# Designing a nanobody against a NifU C-terminal domain protein

The target was the NIF system FeS cluster assembly NifU C-terminal domain-containing protein from Actinomycetes.

Target sequence: MSELVDSATVDAALLQFTEMMATDGYVLSWSLSGEAAVVVRIDATADACADCLVPKPVIEAIMASALESTPYSLDHVVLPAGGH

Starting nanobody, numbered sequentially: QVQLQESGGGLVQPGGSLRLSCIASGRTSSVYFMGWFRQVPGKERTFVSGISGIKGTTYYVNSVKGRFTISRDRAKNTVYLQMNSLKPEDTAVYYCAAWDGETDEEYWGQGTQVTVSS

Predicted complex (target, then binder):
């Protein structure tokens, strides 16, 4: 049995939020920090709306909720640096 | 300072509906996000739904998608949460919250009780 991450499951769970963030100019990516803990990273593009990013507690709540139906859980979210 | 006042809570049977309102007053020009959280006694507040102050993008946790709708009336500085198909597990105190981008402060209402019981 492969120990490969089921990336399709995580991708599908996060898809709606990934698309919403992209509309505001943000790119969502993720990685594992352990066996089944997901770190979500949000990066700004040149077109990002600097004042459109939602509060971190809200992002974390949405990500944790999205992953509830999967074997994975949210570790934490990494936001872009405070620049614009 | 921002003050938030919730209203619209109450007792309702399963399958019923309620509409919560949150009126914001004070220095609201830098508020960039408003939303609803809920809390069951002995547990932390959890996010329910929110709306971005800049673009009006709406956000929902999975457990309420399709049943709850958040909306906003900018002229009245009011955010609404339409709650349909209510379930006993929706029973909680619902808090309105606002985030101010200029002060980096978060503001909370005093809460409104929603009880879903037969």

All structures and effects on binding described here were computed from predicted interfaces, and none was measured.

## CDR3 and the CDR2 strand

The first candidate changed binder threonine 103 to phenylalanine, at a CDR3 position with no steady target contact. The replacement was predicted to be affinity-neutral. Phe103 found no partner either, so its larger surface probably had nothing to bury against. The starting design remained the current lead.

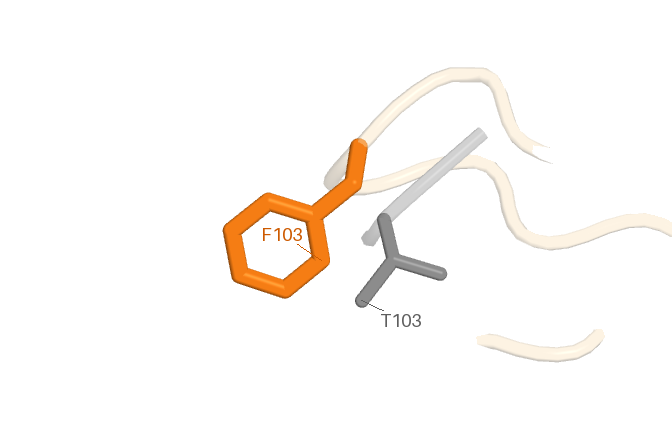
Threonine 103 to phenylalanine, with the old side chain gray and the new one orange; target residues, blue in these close-ups, are too distant to appear. In every panel, a dashed line is a polar contact in that particular model; a bond that most other predictions lack is treated as absent in the text.

The next candidate combined threonine 58 to tryptophan with tyrosine 59 to valine in CDR2. Thr58 grazed target Met20, while Tyr59 lay against target Phe17, Met20, Val54 and Ile62. The pair appeared to impair modelled binding and was dropped. Trp58 still only grazed Met20, and Val59 lost Phe17 and Val54. Poorer coverage of this hydrophobic patch was a plausible cause, although the replacements were not separated.

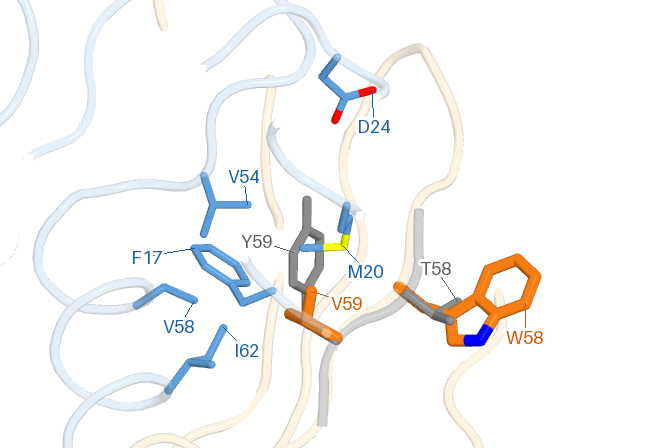
Tyrosine 59 to valine and threonine 58 to tryptophan, with target Phe17, Met20, Val54 and Ile62.

## CDR1 and CDR2 at the target's Asp51–Pro55 loop

Tyrosine 32 to glutamate altered a CDR1 residue that rested on target Pro55. Relative to the current lead, predicted affinity was lowered. Glu32 left the proline and lay against target Asp51. Aromatic rings pack well on proline, and trading that contact for two neighboring negative charges was probably unfavorable.

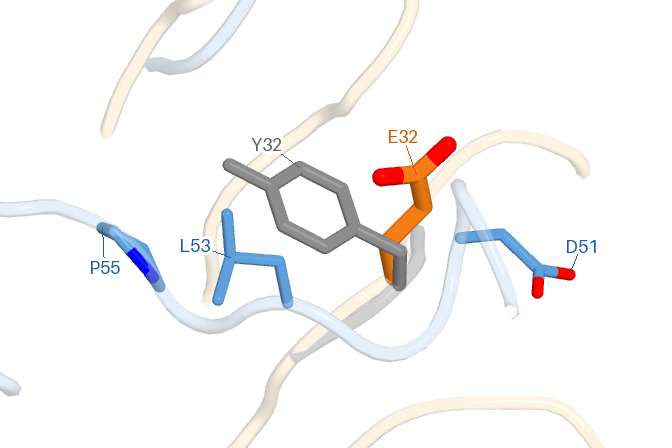
Tyrosine 32 to glutamate, with target Asp51, Leu53 and Pro55.

Serine 52 to glutamine lengthened a CDR2 side chain that had no consistent contact. With this replacement, the model suggested, the nanobody might well bind more avidly, and the candidate became the current lead. Gln52 hydrogen-bonded to the backbone of target Asp51 and Leu53 and packed against Cys52, while binder Tyr32 gained target Leu53. The longer amide apparently reached backbone groups that serine could not.

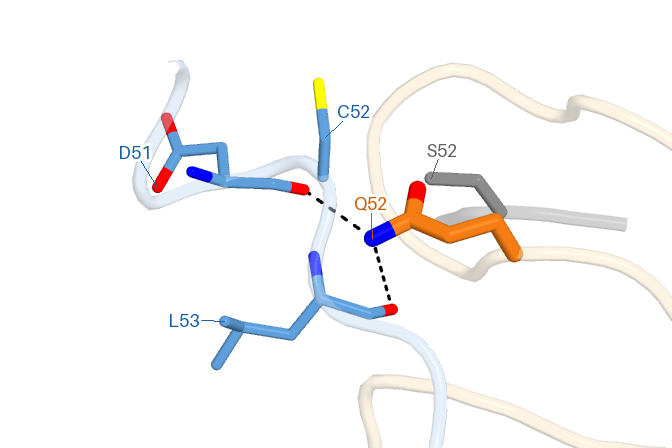
Serine 52 to glutamine, with target Asp51, Cys52 and Leu53.

Phenylalanine 33 to aspartate changed a CDR1 ring that covered target Val54, Pro55 and Val58. The key prediction was a greatly weakened interaction. Asp33 retained only Pro55, and binder Tyr32 lost target Leu53 and Pro55. A short, charged group was presumably a poor cover for this nonpolar surface, and the ring may also have supported its neighbor.

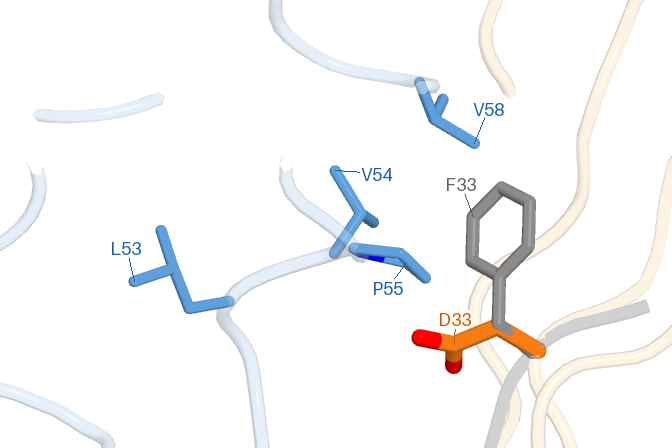
Phenylalanine 33 to aspartate, with target Val54, Pro55 and Val58.

## CDR2 between the target's loop and helices

Lysine 55 to leucine was paired with tyrosine 59 to methionine. Lys55 formed a salt bridge with target Asp24 and touched Cys52, while Tyr59 covered the hydrophobic patch. Predicted binding went down. Leu55 kept Cys52 but could offer Asp24 no polar partner, and Met59 held target Val54 and Ile62 but lost Phe17 and Met20. Either loss could have been responsible.

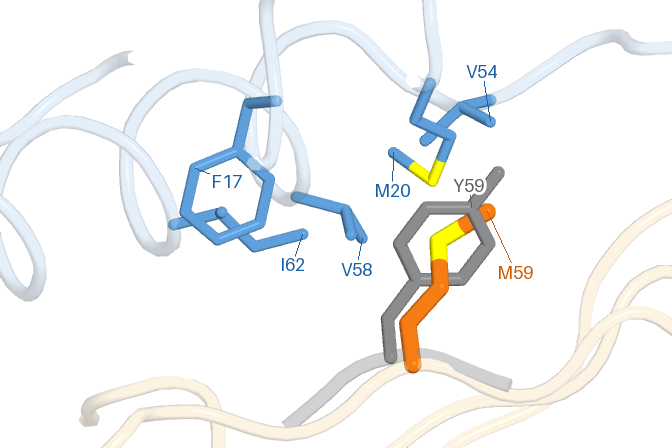
Tyrosine 59 to methionine, with target Phe17, Met20, Val54 and Ile62.

Isoleucine 54 to serine replaced a CDR2 side chain lying against target Asp51. The computed result was essentially affinity-neutral, so Ile54 stayed. Ser54 kept the contact and added a hydrogen bond to the Asp51 backbone. Hydrophobic bulk seemed dispensable here, or else the new bond offset its loss.

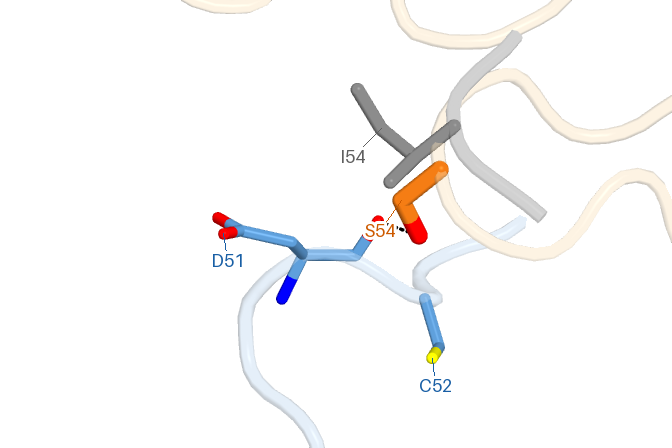
Isoleucine 54 to serine, with target Asp51 and Cys52.

Tyrosine 59 to aspartate was tested alone, at the position touching target Phe17, Met20, Val54 and Ile62. It appeared to impair predicted binding severely. Asp59 kept only Met20 and Ile62, and binder Gln52 lost its bond to the target's Asp51 backbone. Stripping water from a carboxylate is costly among nonpolar residues, which probably compounded the lost packing.

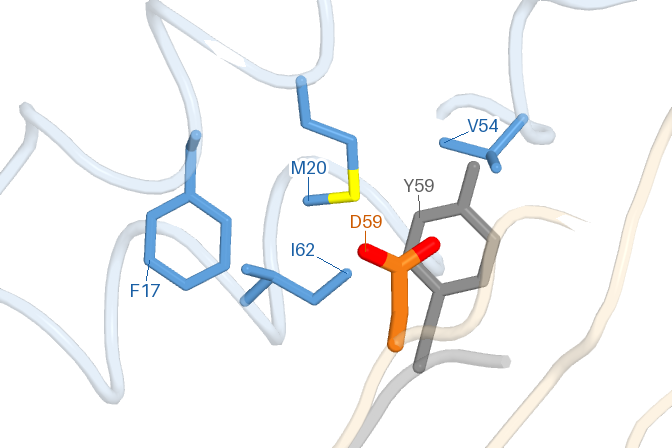
Tyrosine 59 to aspartate, with target Phe17, Met20, Val54 and Ile62.

Lysine 55 to arginine conserved the positive charge that paired with target Asp24. Compared with the current lead, expected affinity was neither clearly raised nor lowered, and lysine was retained. Arg55 reproduced both the salt bridge and the contact with target Cys52, so its larger head group apparently added little.

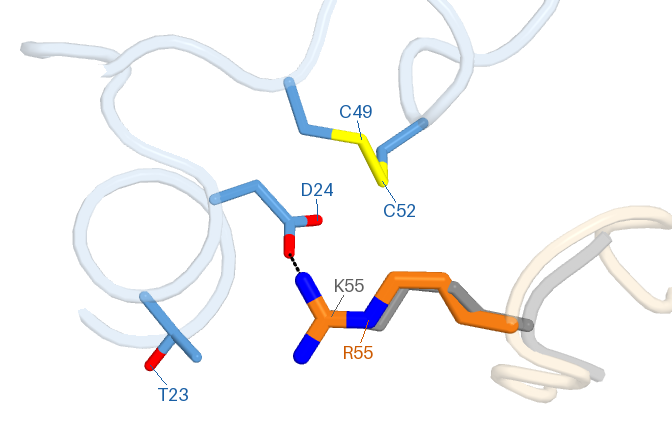
Lysine 55 to arginine, with target Asp24 and Cys52.

Lysine 55 to asparagine removed the charge from the same partner of target Asp24 and Cys52. This nanobody was predicted to bind more avidly and became the current lead. Asn55 hydrogen-bonded to Asp24 and still packed against Cys52, so the salt bridge was not essential in the model. A short amide may have satisfied the aspartate with less loss of flexibility than either long basic side chain.

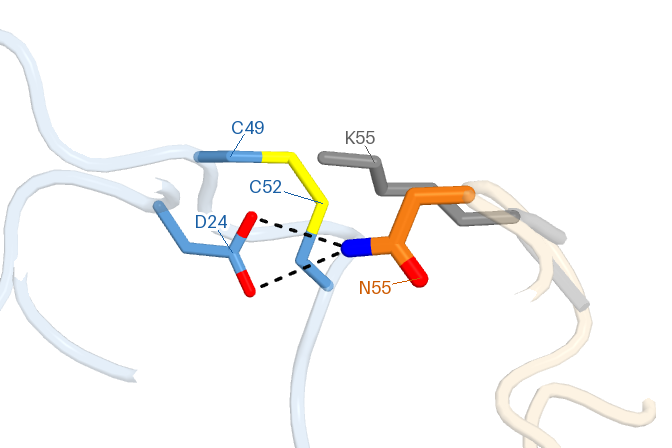
Lysine 55 to asparagine, with target Asp24 and Cys52.

Tyrosine 59 to histidine was combined with aspartate 104 to glutamate. Tyr59 spanned the hydrophobic patch, whereas Asp104 in CDR3 brushed target His84. Together they weakened the modelled interaction. His59 kept target Phe17, Met20 and Ile62 but lost Val54, and Glu104 made no steady contact. Binder Tyr32 also lost His84, and Gln52 its bond to target Asp51. The smaller, more polar ring may have fitted less well, but its share of the effect was unresolved.

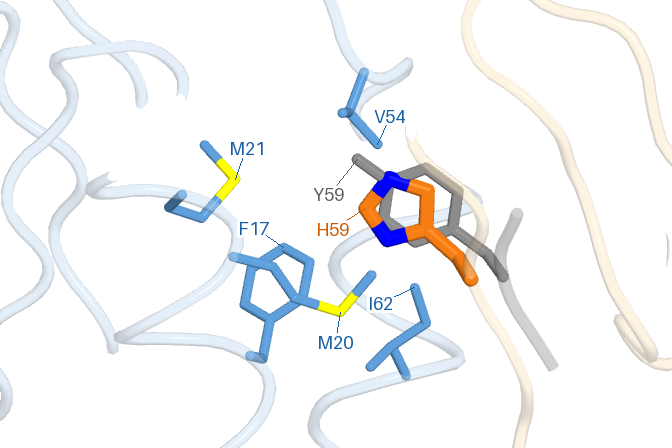
Tyrosine 59 to histidine, with target Phe17, Met20, Val54 and Ile62.

## The CDR1 aromatic pair

Tyrosine 32 to lysine replaced a ring that, in the current lead, touched target Val54, Pro55 and His84. Computed binding fell. Lys32 only skimmed target Asp51 and Leu53, and binder Asn55 lost target Cys52. Because both charges had now fared worse than tyrosine, the missing ring seemed a better explanation than charge repulsion.

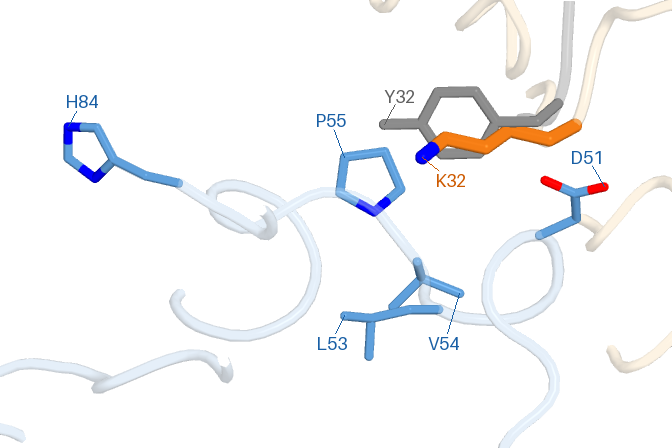
Tyrosine 32 to lysine, with target Asp51, Leu53, Val54, Pro55 and His84.

Phenylalanine 33 to valine came with aspartate 104 to asparagine. Phe33 covered target Val54, Pro55 and Val58, and Asp104 lightly touched target His84. The combination was predicted to be strongly affinity-reducing. Val33 no longer reached Val58, and neither Asn104 nor binder Tyr32 held His84. The result suggested that position 33 needed size as well as nonpolar character, although Asn104 could have contributed.

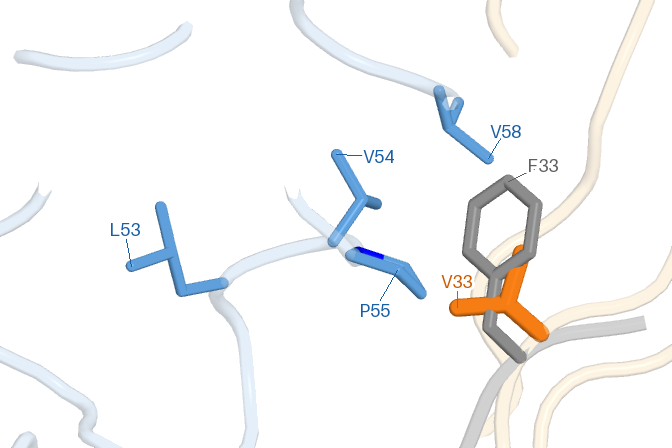
Phenylalanine 33 to valine, with target Val54, Pro55 and Val58.

Tyrosine 32 to isoleucine put a branched hydrocarbon in place of the ring on target Val54, Pro55 and His84. It appeared to impair binding in the model. Like lysine, Ile32 merely grazed target Asp51 and Leu53. Hydrophobicity alone seemed unable to substitute for tyrosine's reach and flat face.

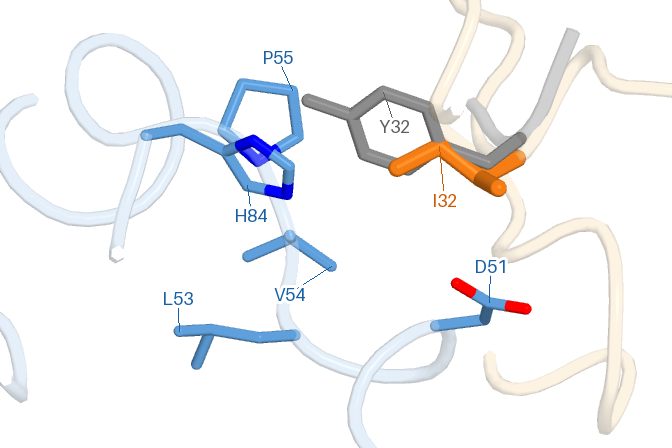
Tyrosine 32 to isoleucine, with target Asp51, Leu53, Val54, Pro55 and His84.

## Around the target's Met20 and Val54

Isoleucine 54 to alanine accompanied threonine 57 to phenylalanine in CDR2. Ile54 touched target Asp51 and Cys52, while Thr57 barely reached target Met20. Predicted affinity was raised, and both replacements entered the current lead. Phe57 packed against Met20 and Thr23 on the target helix. Ala54 kept only Asp51, and binder Gln52 lost a bond to the target's Cys52 backbone. Since shrinking position 54 to serine had been neutral, the new ring was the likelier source of the gain, but neither replacement was tested alone.

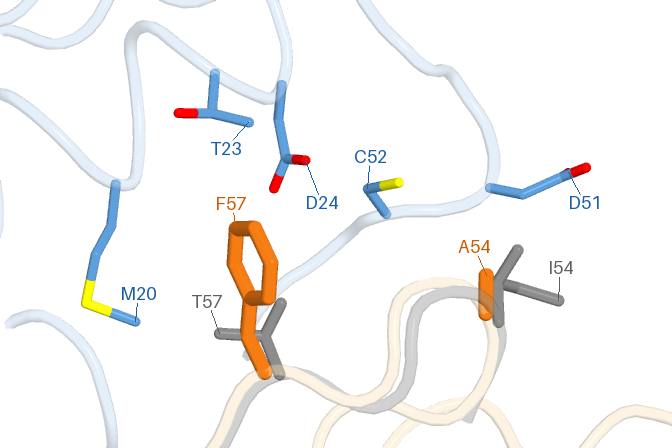
Isoleucine 54 to alanine and threonine 57 to phenylalanine, with target Met20, Thr23, Asp51 and Cys52.

Phenylalanine 33 to glycine and phenylalanine 57 to leucine removed two rings, the former on target Val54, Pro55 and Val58, the latter on Met20 and Thr23. This candidate was expected to bind far less avidly. Gly33 made no steady contact, Leu57 kept only Thr23, and the nanobody shifted on the target. Binder Tyr32 left target Leu53, Val54 and Pro55 for Asp24 and Cys52. The shift suggested that one or both rings had anchored the orientation.

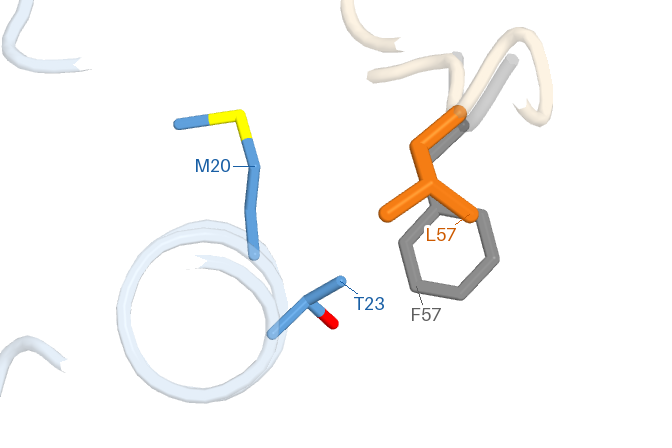
Phenylalanine 57 to leucine, with the old binder laid onto the new pose and target Met20 and Thr23 drawn.

Tyrosine 59 to isoleucine offered a purely nonpolar side chain to target Phe17, Met20, Val54 and Ile62. The modelled interaction was greatly weakened. Ile59 lost only Phe17, but binder Tyr32 lost target Val54, and Gln52 exchanged its backbone bonds to target Asp51 and Leu53 for one to Cys52. Tyrosine probably both filled the patch and helped seat the neighboring loops.

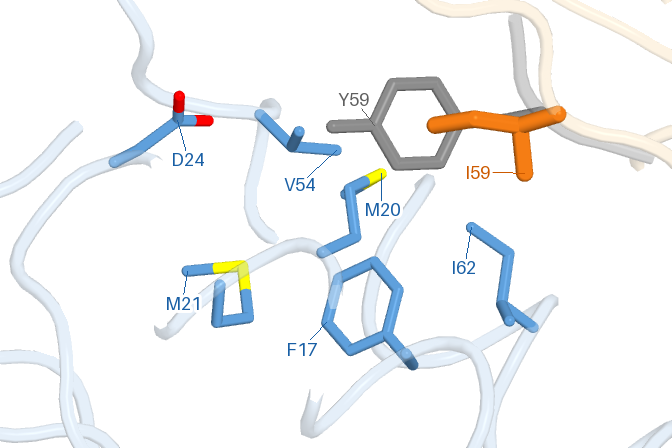
Tyrosine 59 to isoleucine, with target Phe17, Met20, Val54 and Ile62.

## What this target wants from a binder

The best design carried Gln52, Ala54, Asn55 and Phe57, all in CDR2. Its interface was confidently modelled, and its predicted binding far exceeded that of the starting nanobody.

Final sequence: QVQLQESGGGLVQPGGSLRLSCIASGRTSSVYFMGWFRQVPGKERTFVSGIQGANGFTYYVNSVKGRFTISRDRAKNTVYLQMNSLKPEDTAVYYCAAWDGETDEEYWGQGTQVTVSS

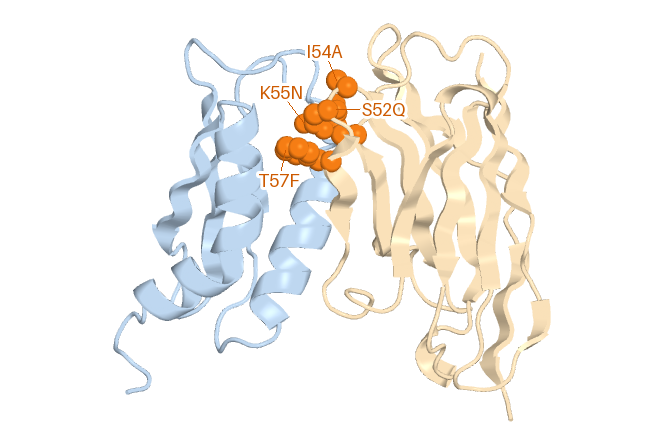
The final complex, with the target pale blue, the binder pale orange and the side chains that differ from the start shown as orange spheres.

The predictions favored aromatic cover of the target's nonpolar surfaces: binder Tyr32 and Phe33 over the target's Leu53–Val58 stretch, Tyr59 across Phe17, Met20, Val54 and Ile62, and probably Phe57 against Met20 and Thr23. Beside these, they favored neutral amides, with binder Gln52 reaching the target's loop backbone and Asn55 meeting target Asp24. Position 54 tolerated small side chains, and added bulk at 103 brought nothing.

Binder Phe47, Val61, Asn62, Lys65 and Trp99 also contacted the target but were never varied, so their preferences remained unknown. The predictions argued against charged or aliphatic substitutes for the rings at 32, 33 and 59, with the heaviest penalties at 33 and 59.